# Minibinder design against Xaa-Pro aminopeptidase from Phyllobacteriaceae

Target sequence: MGDNDTKLIRLPLEASDQQILNAVRTWCAALAAEDYEGARSMVRAPGWTAEKLRKTIEGYDGYNQSGEYPHRLSPLDTAEYRPGDEPVNNPWPRHEVDRDEGLISVWFDLPLDGYWSDLTATFSVETEGHATVLYLDMVHVM

Starting binder sequence: MSYKEKNRKLEEKVLAEERKISEHQRKLVRLFIKRYLKREIAKYGLSPSDFIRNSEIEYRFLEVALEFIESAIARQQ

Predicted complex (target, then binder):
């Protein structure tokens, strides 16, 4: 079960929101480089394979996108807002850590084809021994 | 197939799969659903009852809920 643990991101047991979000950004950077196996290895994701990650991103079917496959996850620092989606017009944070009843989750909108999108990754943040790790729960249009 | 029929089948599947997860995973599911609904209401200006009265909105909810439960099952195995 742990043969791929050499690439697994390990955070401190009391990781801050910023540390957690930076880990997700590292995961996104692998996807933007089309390194789906690397991304898969960085997190616990028992319901996911690198192929499933690739197909989910390439086959994105949200927003007024039709017939322009495959889609690509964009480097986070290059992503733009579509008109009307600017932060001043969007009251909901695109990247957040939710801490509720002692449980920690991450909600992280993904940029596709140069633009922020409604394709959202969610993670659970859990302890494993003396480290905190990310569990990939979903990549889904939300 | 109408959304009404799709929703009936999805709800049956959700209930069946939910019985397979631990109490810890049920808490995760509950908190996920709470956050998801809060986001959808904020993003689209919906009332909580819109999820009950609009079959397409209900379908989206059930589909997301089922996928989260399936993720929870995978974590237990």
């Amino acid at each position: 079960m742990g043969d791929n643990d050499t690439k697994l991101i390990r955070l401190p047991l009391e990781a801050s929101d910023q540390q957690i979000l930076n880990a997700v950004r590292t995961w996104c950077a692998a996807l933007a480089a089309e390194d789906y196996e690397g991304a898969r290895s960085m997190v616990r994701a028992p319901g996911w394979t690198a192929e499933k990650l690739r197909k989910t991103i390439e086959g994105y079917d949200g927003y007024n996108q039709s017939g322009e496959y495959p889609h690509r996850l964009s480097p986070l620092d290059t992503a733009e807002y579509r008109p009307g989606d600017e932060p001043v017009n969007n009251p909901w944070p695109r990247h957040e850590v939710d801490r509720d009843e002692g449980l920690i989750s991450v909600w992280f909108d993904l940029p596709l084809d140069g633009y922020w999108s409604d394709l959202t990754a969610t993670f659970s943040v859990e302890t494993e021994g003396h480290a905190t790790v990310l569990y990939l729960d979903m990549v889904h249009v939300m | 197939m109408s959304y009404k029929e799709k929703n009936r089948k999805l709800e049956e599947k959700v209930l069946a799969e939910e019985r397979k997860i631990s109490e810890h995973q049920r808490k995760l599911v509950r908190l996920f659903i709470k956050r998801y609904l809060k986001r959808e209401i904020a993003k689209y200006g919906l009332s909580p009852s819109d999820f009950i009265r609009n079959s397409e909105i209900e379908y989206r909810f059930l589909e997301v809920a089922l996928e989260f439960i399936e993720s929870a099952i995978a974590r237990q195995q």

All structures and binding effects described here were computed, not measured.

## Trial 1: Lys27→Phe + Phe68→Leu + Ser71→Arg

The starting design was the first incumbent, or best design so far. Its Lys27 (helix 2) hydrogen-bonded to the target's Glu101 backbone, while Phe68 and Ser71 (helix 4) touched target Asp137. Due to these mutations, the predicted interaction was undermined. Phe27 lost the hydrogen bond, Leu68 touched only target Met138, and Arg71 approached target Lys52, possibly causing repulsion.

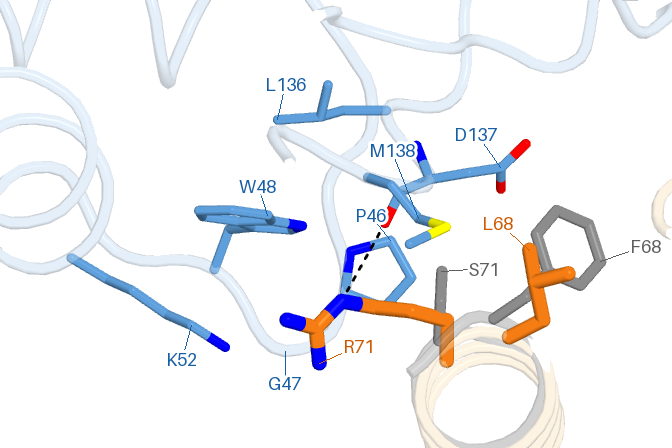
Ser71→Arg and Phe68→Leu near target Lys52, Asp137 and Met138, with old side chains gray, new ones orange and target residues blue. Only one of the repeated predictions is pictured each time, with dashes for its possible hydrogen bonds; a bond that most other predictions lack is treated as absent in the text.

## Trial 2: Phe32→Glu + Arg35→Asn + Lys43→Leu

On helix 2, Phe32 lay against target Trp107, Thr122, Met138 and Met142, Arg35 paired with target Glu96 and Asp98, and Lys43 bonded to the target's Met142 backbone. The substitutions reduced predicted affinity. Asn35 traded salt bridges for hydrogen bonds, and Leu43 lost its bond. Glu32 replaced hydrophobic packing with a negative charge near target Asp137, a likely penalty.

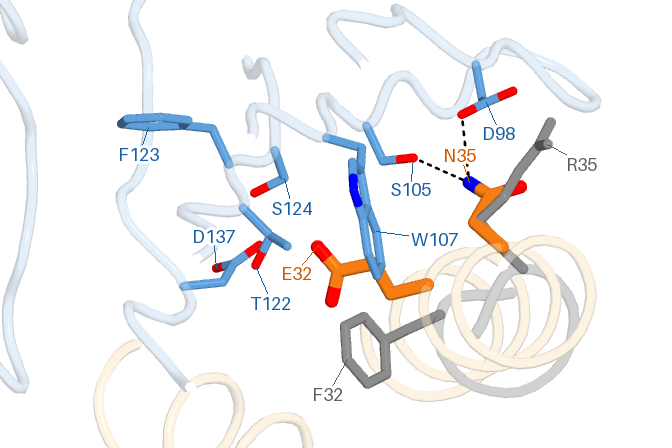
Arg35→Asn and Phe32→Glu near target Asp98, Trp107 and Asp137.

## Trial 3: Lys38→Tyr + Arg39→Leu + Arg75→Ser

Lys38 and Arg39 (helix 2) rested on target Trp92. Arg39 also formed a salt bridge to target Asp109, as Arg75 (helix 4) did to target Glu126 and Asp137. The mutations rendered the binder far less potent in the prediction. No reliable pose emerged, perhaps because both helices lost charge pairs at once.

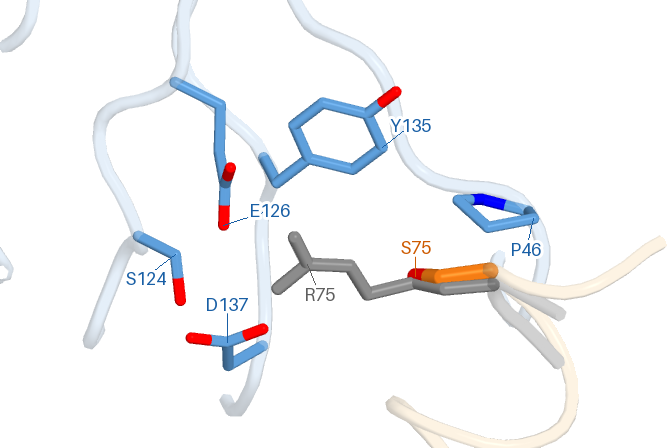
Arg75→Ser, overlaid on the incumbent's pose, near target Glu126 and Asp137.

## Trial 4: Arg30→Tyr + Arg39→Glu + Ala42→Val

Along helix 2, Arg30 paired with target Glu101, Arg39 paired with target Asp109, and Ala42 touched target Trp92. The change hurt predicted binding badly. Tyr30 and Val42 made no stable contact, and Glu39 turned to target Arg94. Making the binder less positive against an acidic surface probably contributed.

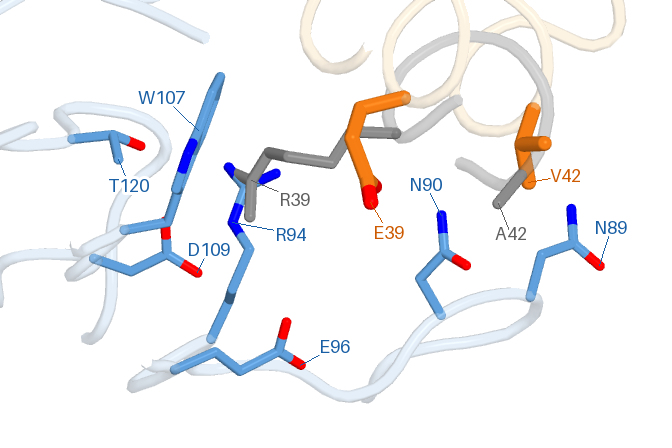
Arg39→Glu and Ala42→Val near target Arg94, Trp107 and Asp109.

## Trial 5: Arg39→Asp + Tyr44→Phe + Arg75→Glu

Both arginines paired with target carboxylates, whereas Tyr44 (helix 2) had no regular partner. Due to these mutations, the modelled interaction was severely undermined. The binder could not be placed with confidence, plausibly because the charge reversals turned attraction into repulsion.

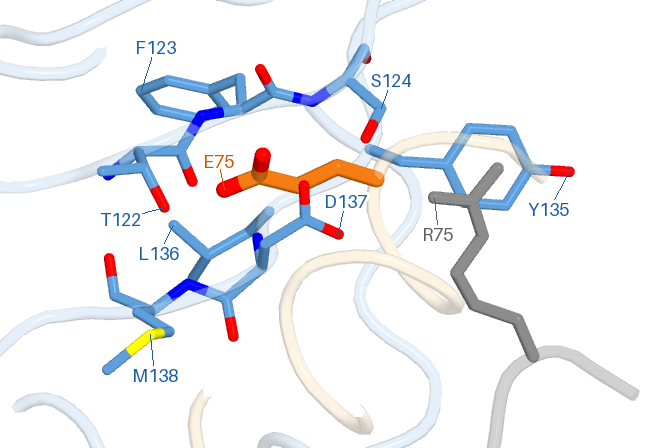
Arg75→Glu, overlaid on the incumbent's pose, near target Ser124, Tyr135 and Asp137.

## Trial 6: Lys27→Ala + Leu28→Met + Ala74→Gly

Lys27 and Leu28 (helix 2) leaned on target Leu103, and Ala74 (helix 4) on target Pro46. The substitutions sharply reduced predicted affinity. Met28 kept its contact and added target Ser124, but Ala27 and Gly74 only grazed their partners. Glycine may also have weakened the helix, though no single cause was isolated.

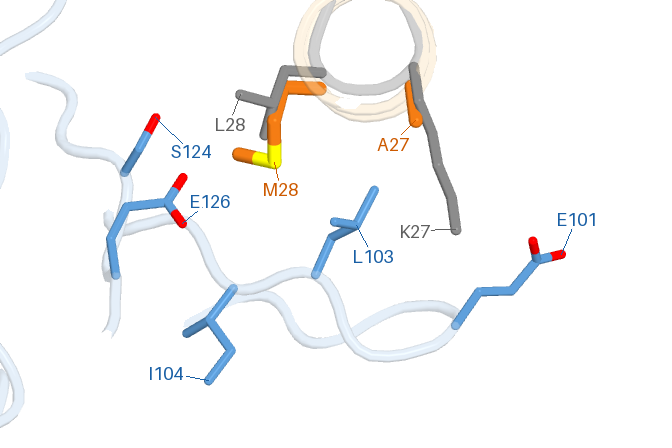
Leu28→Met and Lys27→Ala near target Glu101, Leu103 and Ser124.

## Trial 7: Arg35→Glu + Lys38→Glu + Ser71→Ala

Arg35 paired with target Glu96 and Asp98, Lys38 touched target Trp92, and Ser71 bonded to the target's Asp137 backbone. The mutations rendered the modelled binder much less potent. The pose shifted, Glu38 lost contact and Ala71 lost its bond. Glu35 paired with target Arg94 but sat near Asp98, which probably repelled it.

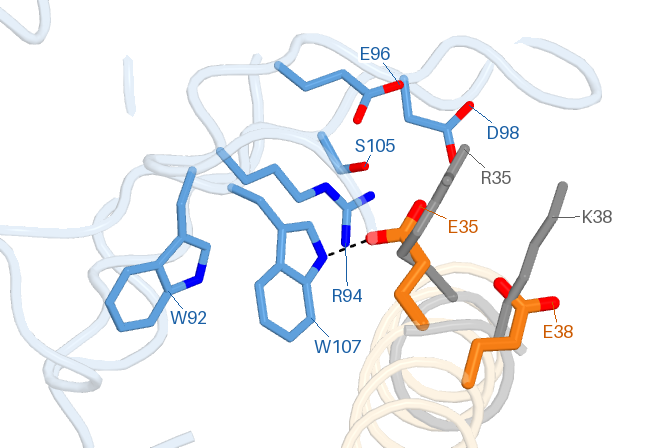
Arg35→Glu and Lys38→Glu near target Trp92, Arg94 and Asp98.

## Trial 8: Tyr36→Pro + Lys43→Gln + Val64→Ala

Tyr36 (helix 2) lay against target Trp107 and Met142, Lys43 bonded to that methionine's backbone, and Val64 (helix 4) touched target Met138. The change greatly hurt predicted binding. No dependable pose was found. Proline lacks a backbone hydrogen-bond donor and may have distorted helix 2.

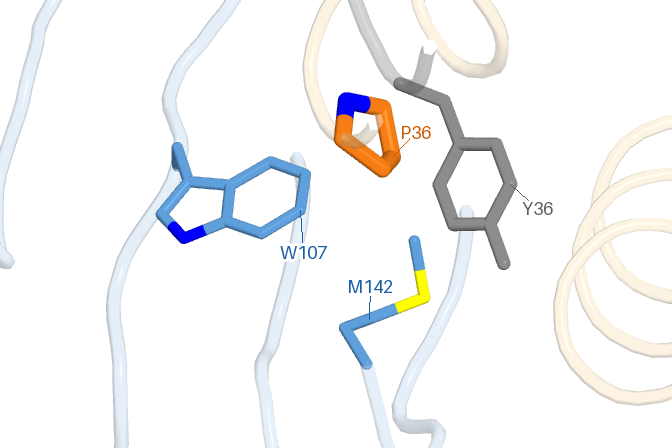
Tyr36→Pro near target Trp107 and Met142.

## Trial 9: Glu70→Lys + Ser71→Ala + Ala74→Lys

On helix 4, Glu70 had no lasting contact, Ser71 bonded to target Asp137, and Ala74 touched target Pro46. Due to these mutations, the computed interaction was strongly undermined. Lys70 found no partner, and Lys74 approached the like-charged target Lys52. That repulsion and the hydrogen bond lost at Ala71 were plausible causes.

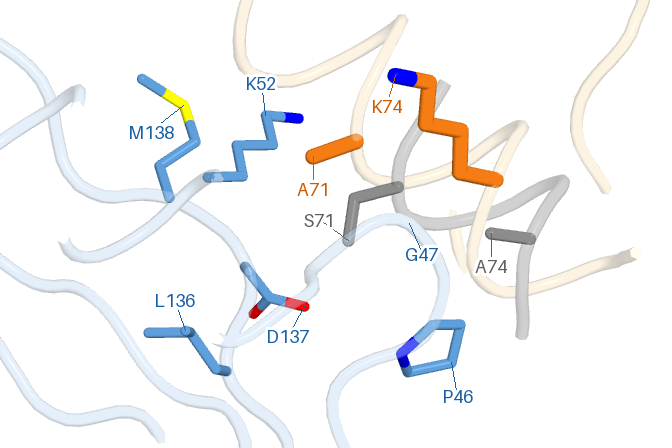
Ala74→Lys and Ser71→Ala near target Pro46, Lys52 and Asp137.

## Trial 10: Tyr36→Phe + Tyr44→Met + Glu63→Gln

Tyr36 touched target Trp107 and Met142, Tyr44 had no consistent partner, and Glu63 (helix 4) brushed target His140. The substitutions reduced predicted affinity. Phe36 kept the same partners, while Met44 and Gln63 had none that persisted. These small differences did not explain the decline.

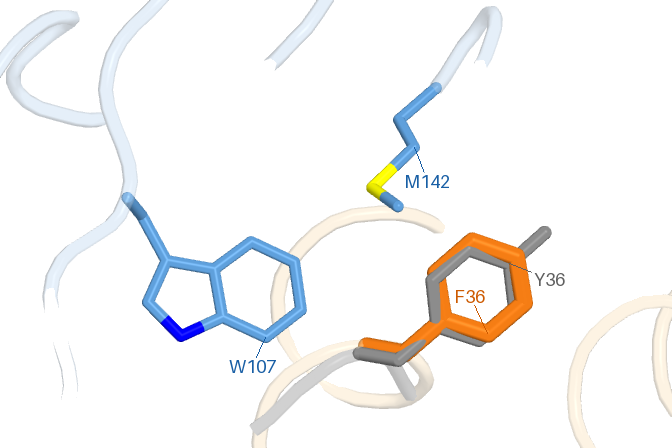
Tyr36→Phe near target Trp107 and Met142.

## Trial 11: Leu31→Met + Phe32→Val + Glu40→Gln

On helix 2, Leu31 touched target Asp100, Glu101 and Leu103, Phe32 sat among Trp107 and its target neighbors, and Glu40 skimmed target Met142. The mutations rendered the binder more potent in the prediction, making this variant the incumbent. Met31 spread across the target from Asp98 to Ser105, Val32 kept only Trp107, and Gln40 bonded to the Met142 backbone. Methionine's flexible reach and glutamine's amide donor may have outweighed the lost aromatic packing and Lys27's weakened contacts.

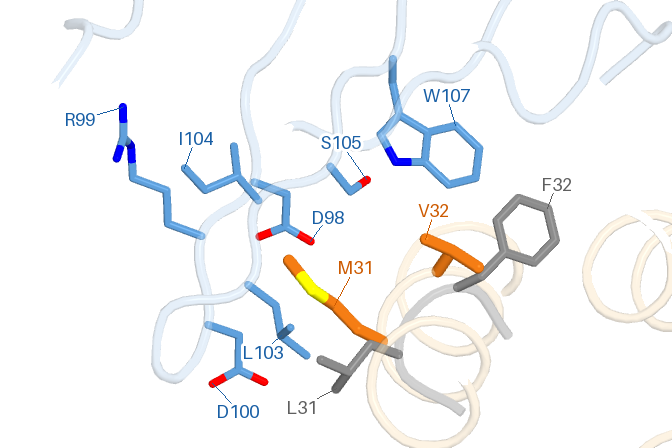
Leu31→Met and Phe32→Val near target Asp98, Leu103, Ser105 and Trp107.

## Trial 12: Met31→Ser + Arg39→Phe + Ser71→His

Met31 covered the target around Leu103, Arg39 paired with target Asp109, and Ser71 bonded to target Asp137. The change hurt predicted binding severely. Ser31 reached only target Asp100, and Phe39 moved to target Arg94. His71 added hydrogen bonds at target Leu136 and Asp137, which apparently could not offset the losses on helix 2.

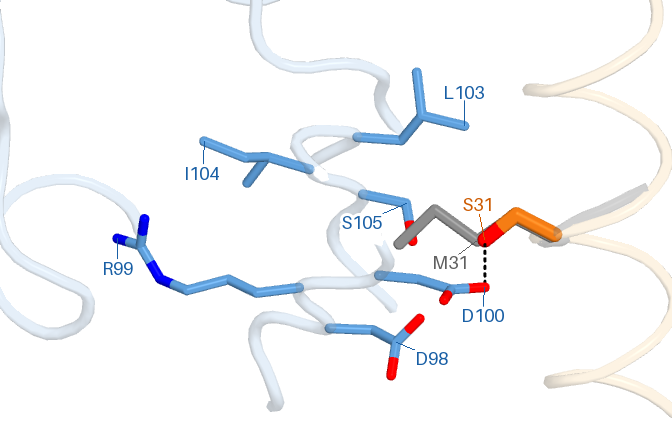
Met31→Ser near target Asp100, Leu103 and Ser105.

## Trial 13: Lys27→Arg + Phe68→Met + Ala72→Met

Lys27 now only brushed target Leu103, Phe68 rested on target Asp137 and Met138, and Ala72 (helix 4) had no firm contact. Due to these mutations, the predicted interaction was reinforced, and the variant became the incumbent. Arg27 gained a salt bridge and a backbone hydrogen bond with target Glu101. Met68 kept the same partners, and Met72 grazed target Ser124 and Asp137. Arginine's reach was a plausible contributor, but it was not tested alone.

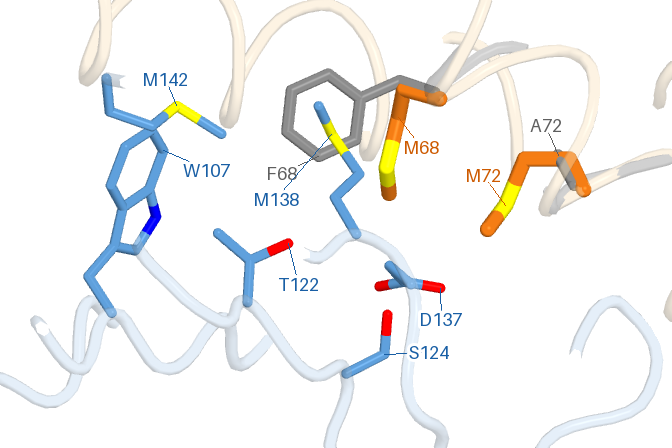
Phe68→Met and Ala72→Met near target Ser124, Asp137 and Met138.

## Trial 14: Arg35→Gly + Glu63→Asp + Ser71→Gln

Arg35 paired with target Glu96 and Asp98, Glu63 had no stable partner, and Ser71 bonded to target Asp137. The substitutions were about neutral for predicted affinity and were not kept. Gly35 lost the salt bridges, while Asp63 bonded to target His140 and Gln71 to the target backbone at Pro46 and Leu136. Either the gains compensated or Arg35 was dispensable here.

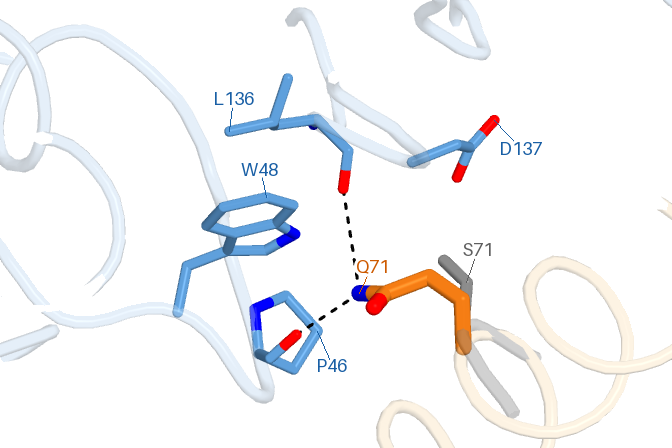
Ser71→Gln near target Pro46, Leu136 and Asp137.

## Trial 15: Ala16→Glu + His24→Lys + Glu67→Ser

Ala16 (helix 1) lay outside the interface, His24 (helix 2) touched target Leu103, and Glu67 (helix 4) bonded to target His140. The mutations rendered the modelled binder neither more nor less potent, so the incumbent stood. Glu16 remained unengaged, and Ser67 kept only target Met138. A new salt bridge from Lys24 to target Glu126 may have balanced the loss.

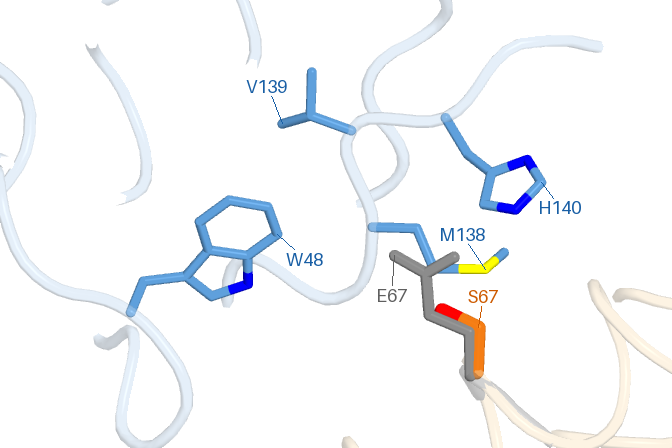
Glu67→Ser near target Met138 and His140.

## Trial 16: Arg27→Ala + Val32→Thr + Glu67→Thr

Arg27 paired with target Glu101, Val32 touched target Trp107, and Glu67 bonded to target His140. The change was roughly neutral for predicted binding and was not adopted. Thr32, shaped like valine, kept its contact. Ala27 and Thr67 lost their polar bonds, suggesting that neither link was essential and casting doubt on Arg27's share of the earlier gain.

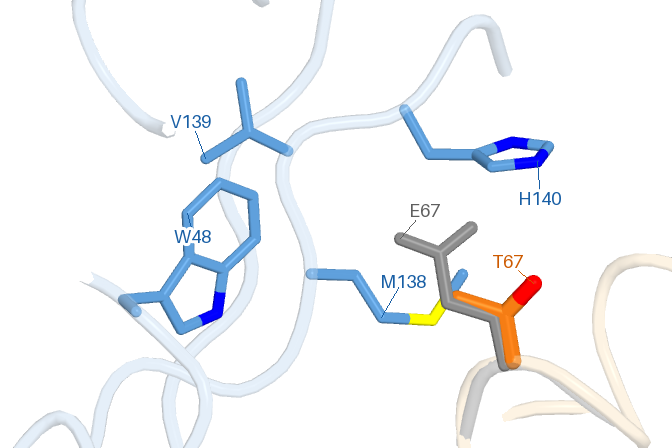
Glu67→Thr near target Met138 and His140.

## Trial 17: Arg39→Gln + Glu67→Tyr + Met68→Ile

Arg39 touched target Trp107 and paired with Asp109, while Glu67 and Met68 rested on target Met138. With these mutations, the computed interaction was essentially undisturbed, and the incumbent remained. Gln39 lost the salt bridge but bonded to Trp107 and touched target Trp92. Tyr67 reached target Trp48 and the Val139 backbone, and Ile68 kept its partners. These gains may have made up for the missing charge pair.

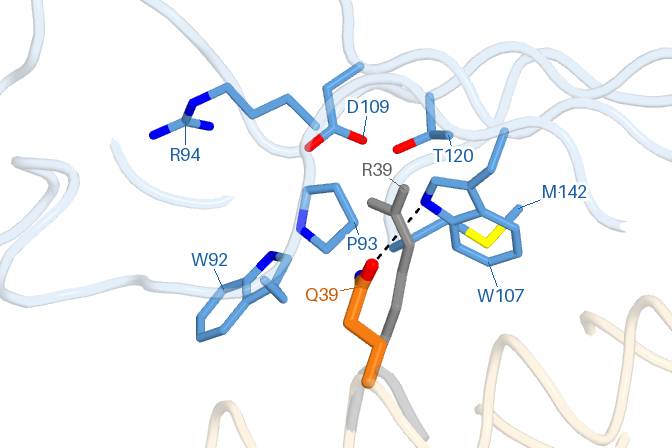
Arg39→Gln near target Trp92, Trp107 and Asp109.

## Trial 18: Leu28→Met + Tyr36→Phe + Lys43→Val

Leu28 skimmed target Leu103, Tyr36 touched target Met142, and Lys43 bonded to that methionine's backbone. The substitutions were about neutral for predicted affinity and were not kept. Met28 settled against Leu103 and Phe36 added target Trp107, while Val43 still touched target Trp92 but lost the bond. The hydrophobic gains may have offset that loss.

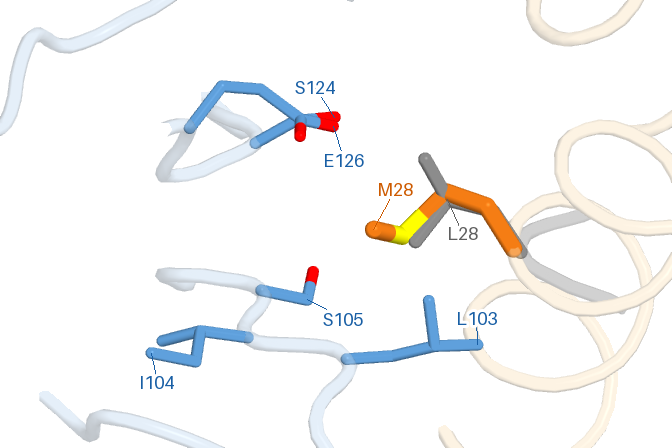
Leu28→Met near target Leu103 and Ser124.

## Best design and what the target favors

The best design came from trial 13 and was predicted to bind better than the start, with a confidently modelled interface. It carried Lys27→Arg + Leu31→Met + Phe32→Val + Glu40→Gln + Phe68→Met + Ala72→Met.

Final binder sequence: MSYKEKNRKLEEKVLAEERKISEHQRRLVRMVIKRYLKRQIAKYGLSPSDFIRNSEIEYRFLEVALEMIESMIARQQ

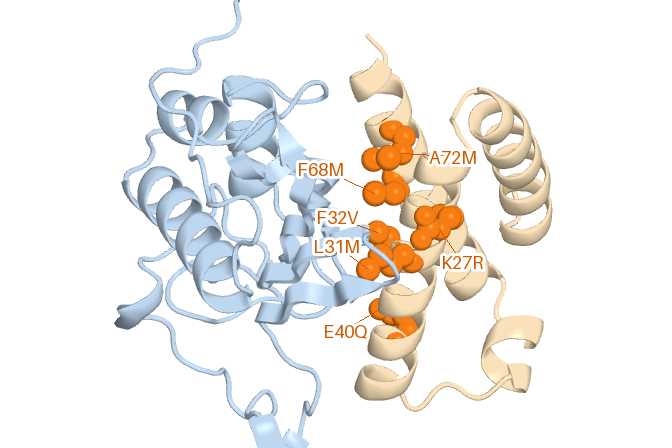
The whole final complex, with the target pale blue, the binder pale orange and side chains that differ from the start as orange spheres.

Mutations always came in groups, so individual preferences remain inferences. The predictions favored helices 2 and 4 laid against a largely acidic sheet with exposed hydrophobic side chains. On helix 2, they favored a long, flexible methionine at 31 beside target Leu103, a compact uncharged residue at 32 against target Trp107, an aromatic ring at 36, and a hydrogen-bond donor at 40 for the target's Met142 backbone. Arginines at 27, 35 and 39 complemented target carboxylates, although each could be replaced in some combination.

On helix 4, the predictions favored hydrophobic residues at 64 and 68 against target Met138, serine or glutamine at 71 near target Asp137, and alanine at 74 against target Pro46. They also favored keeping Arg75 beside target Glu126 and Asp137, though it was only ever changed together with Arg39. They disfavored acidic residues at 32, 35, 39 or 75, positive charges at 71 or 74 near target Lys52, and proline within helix 2.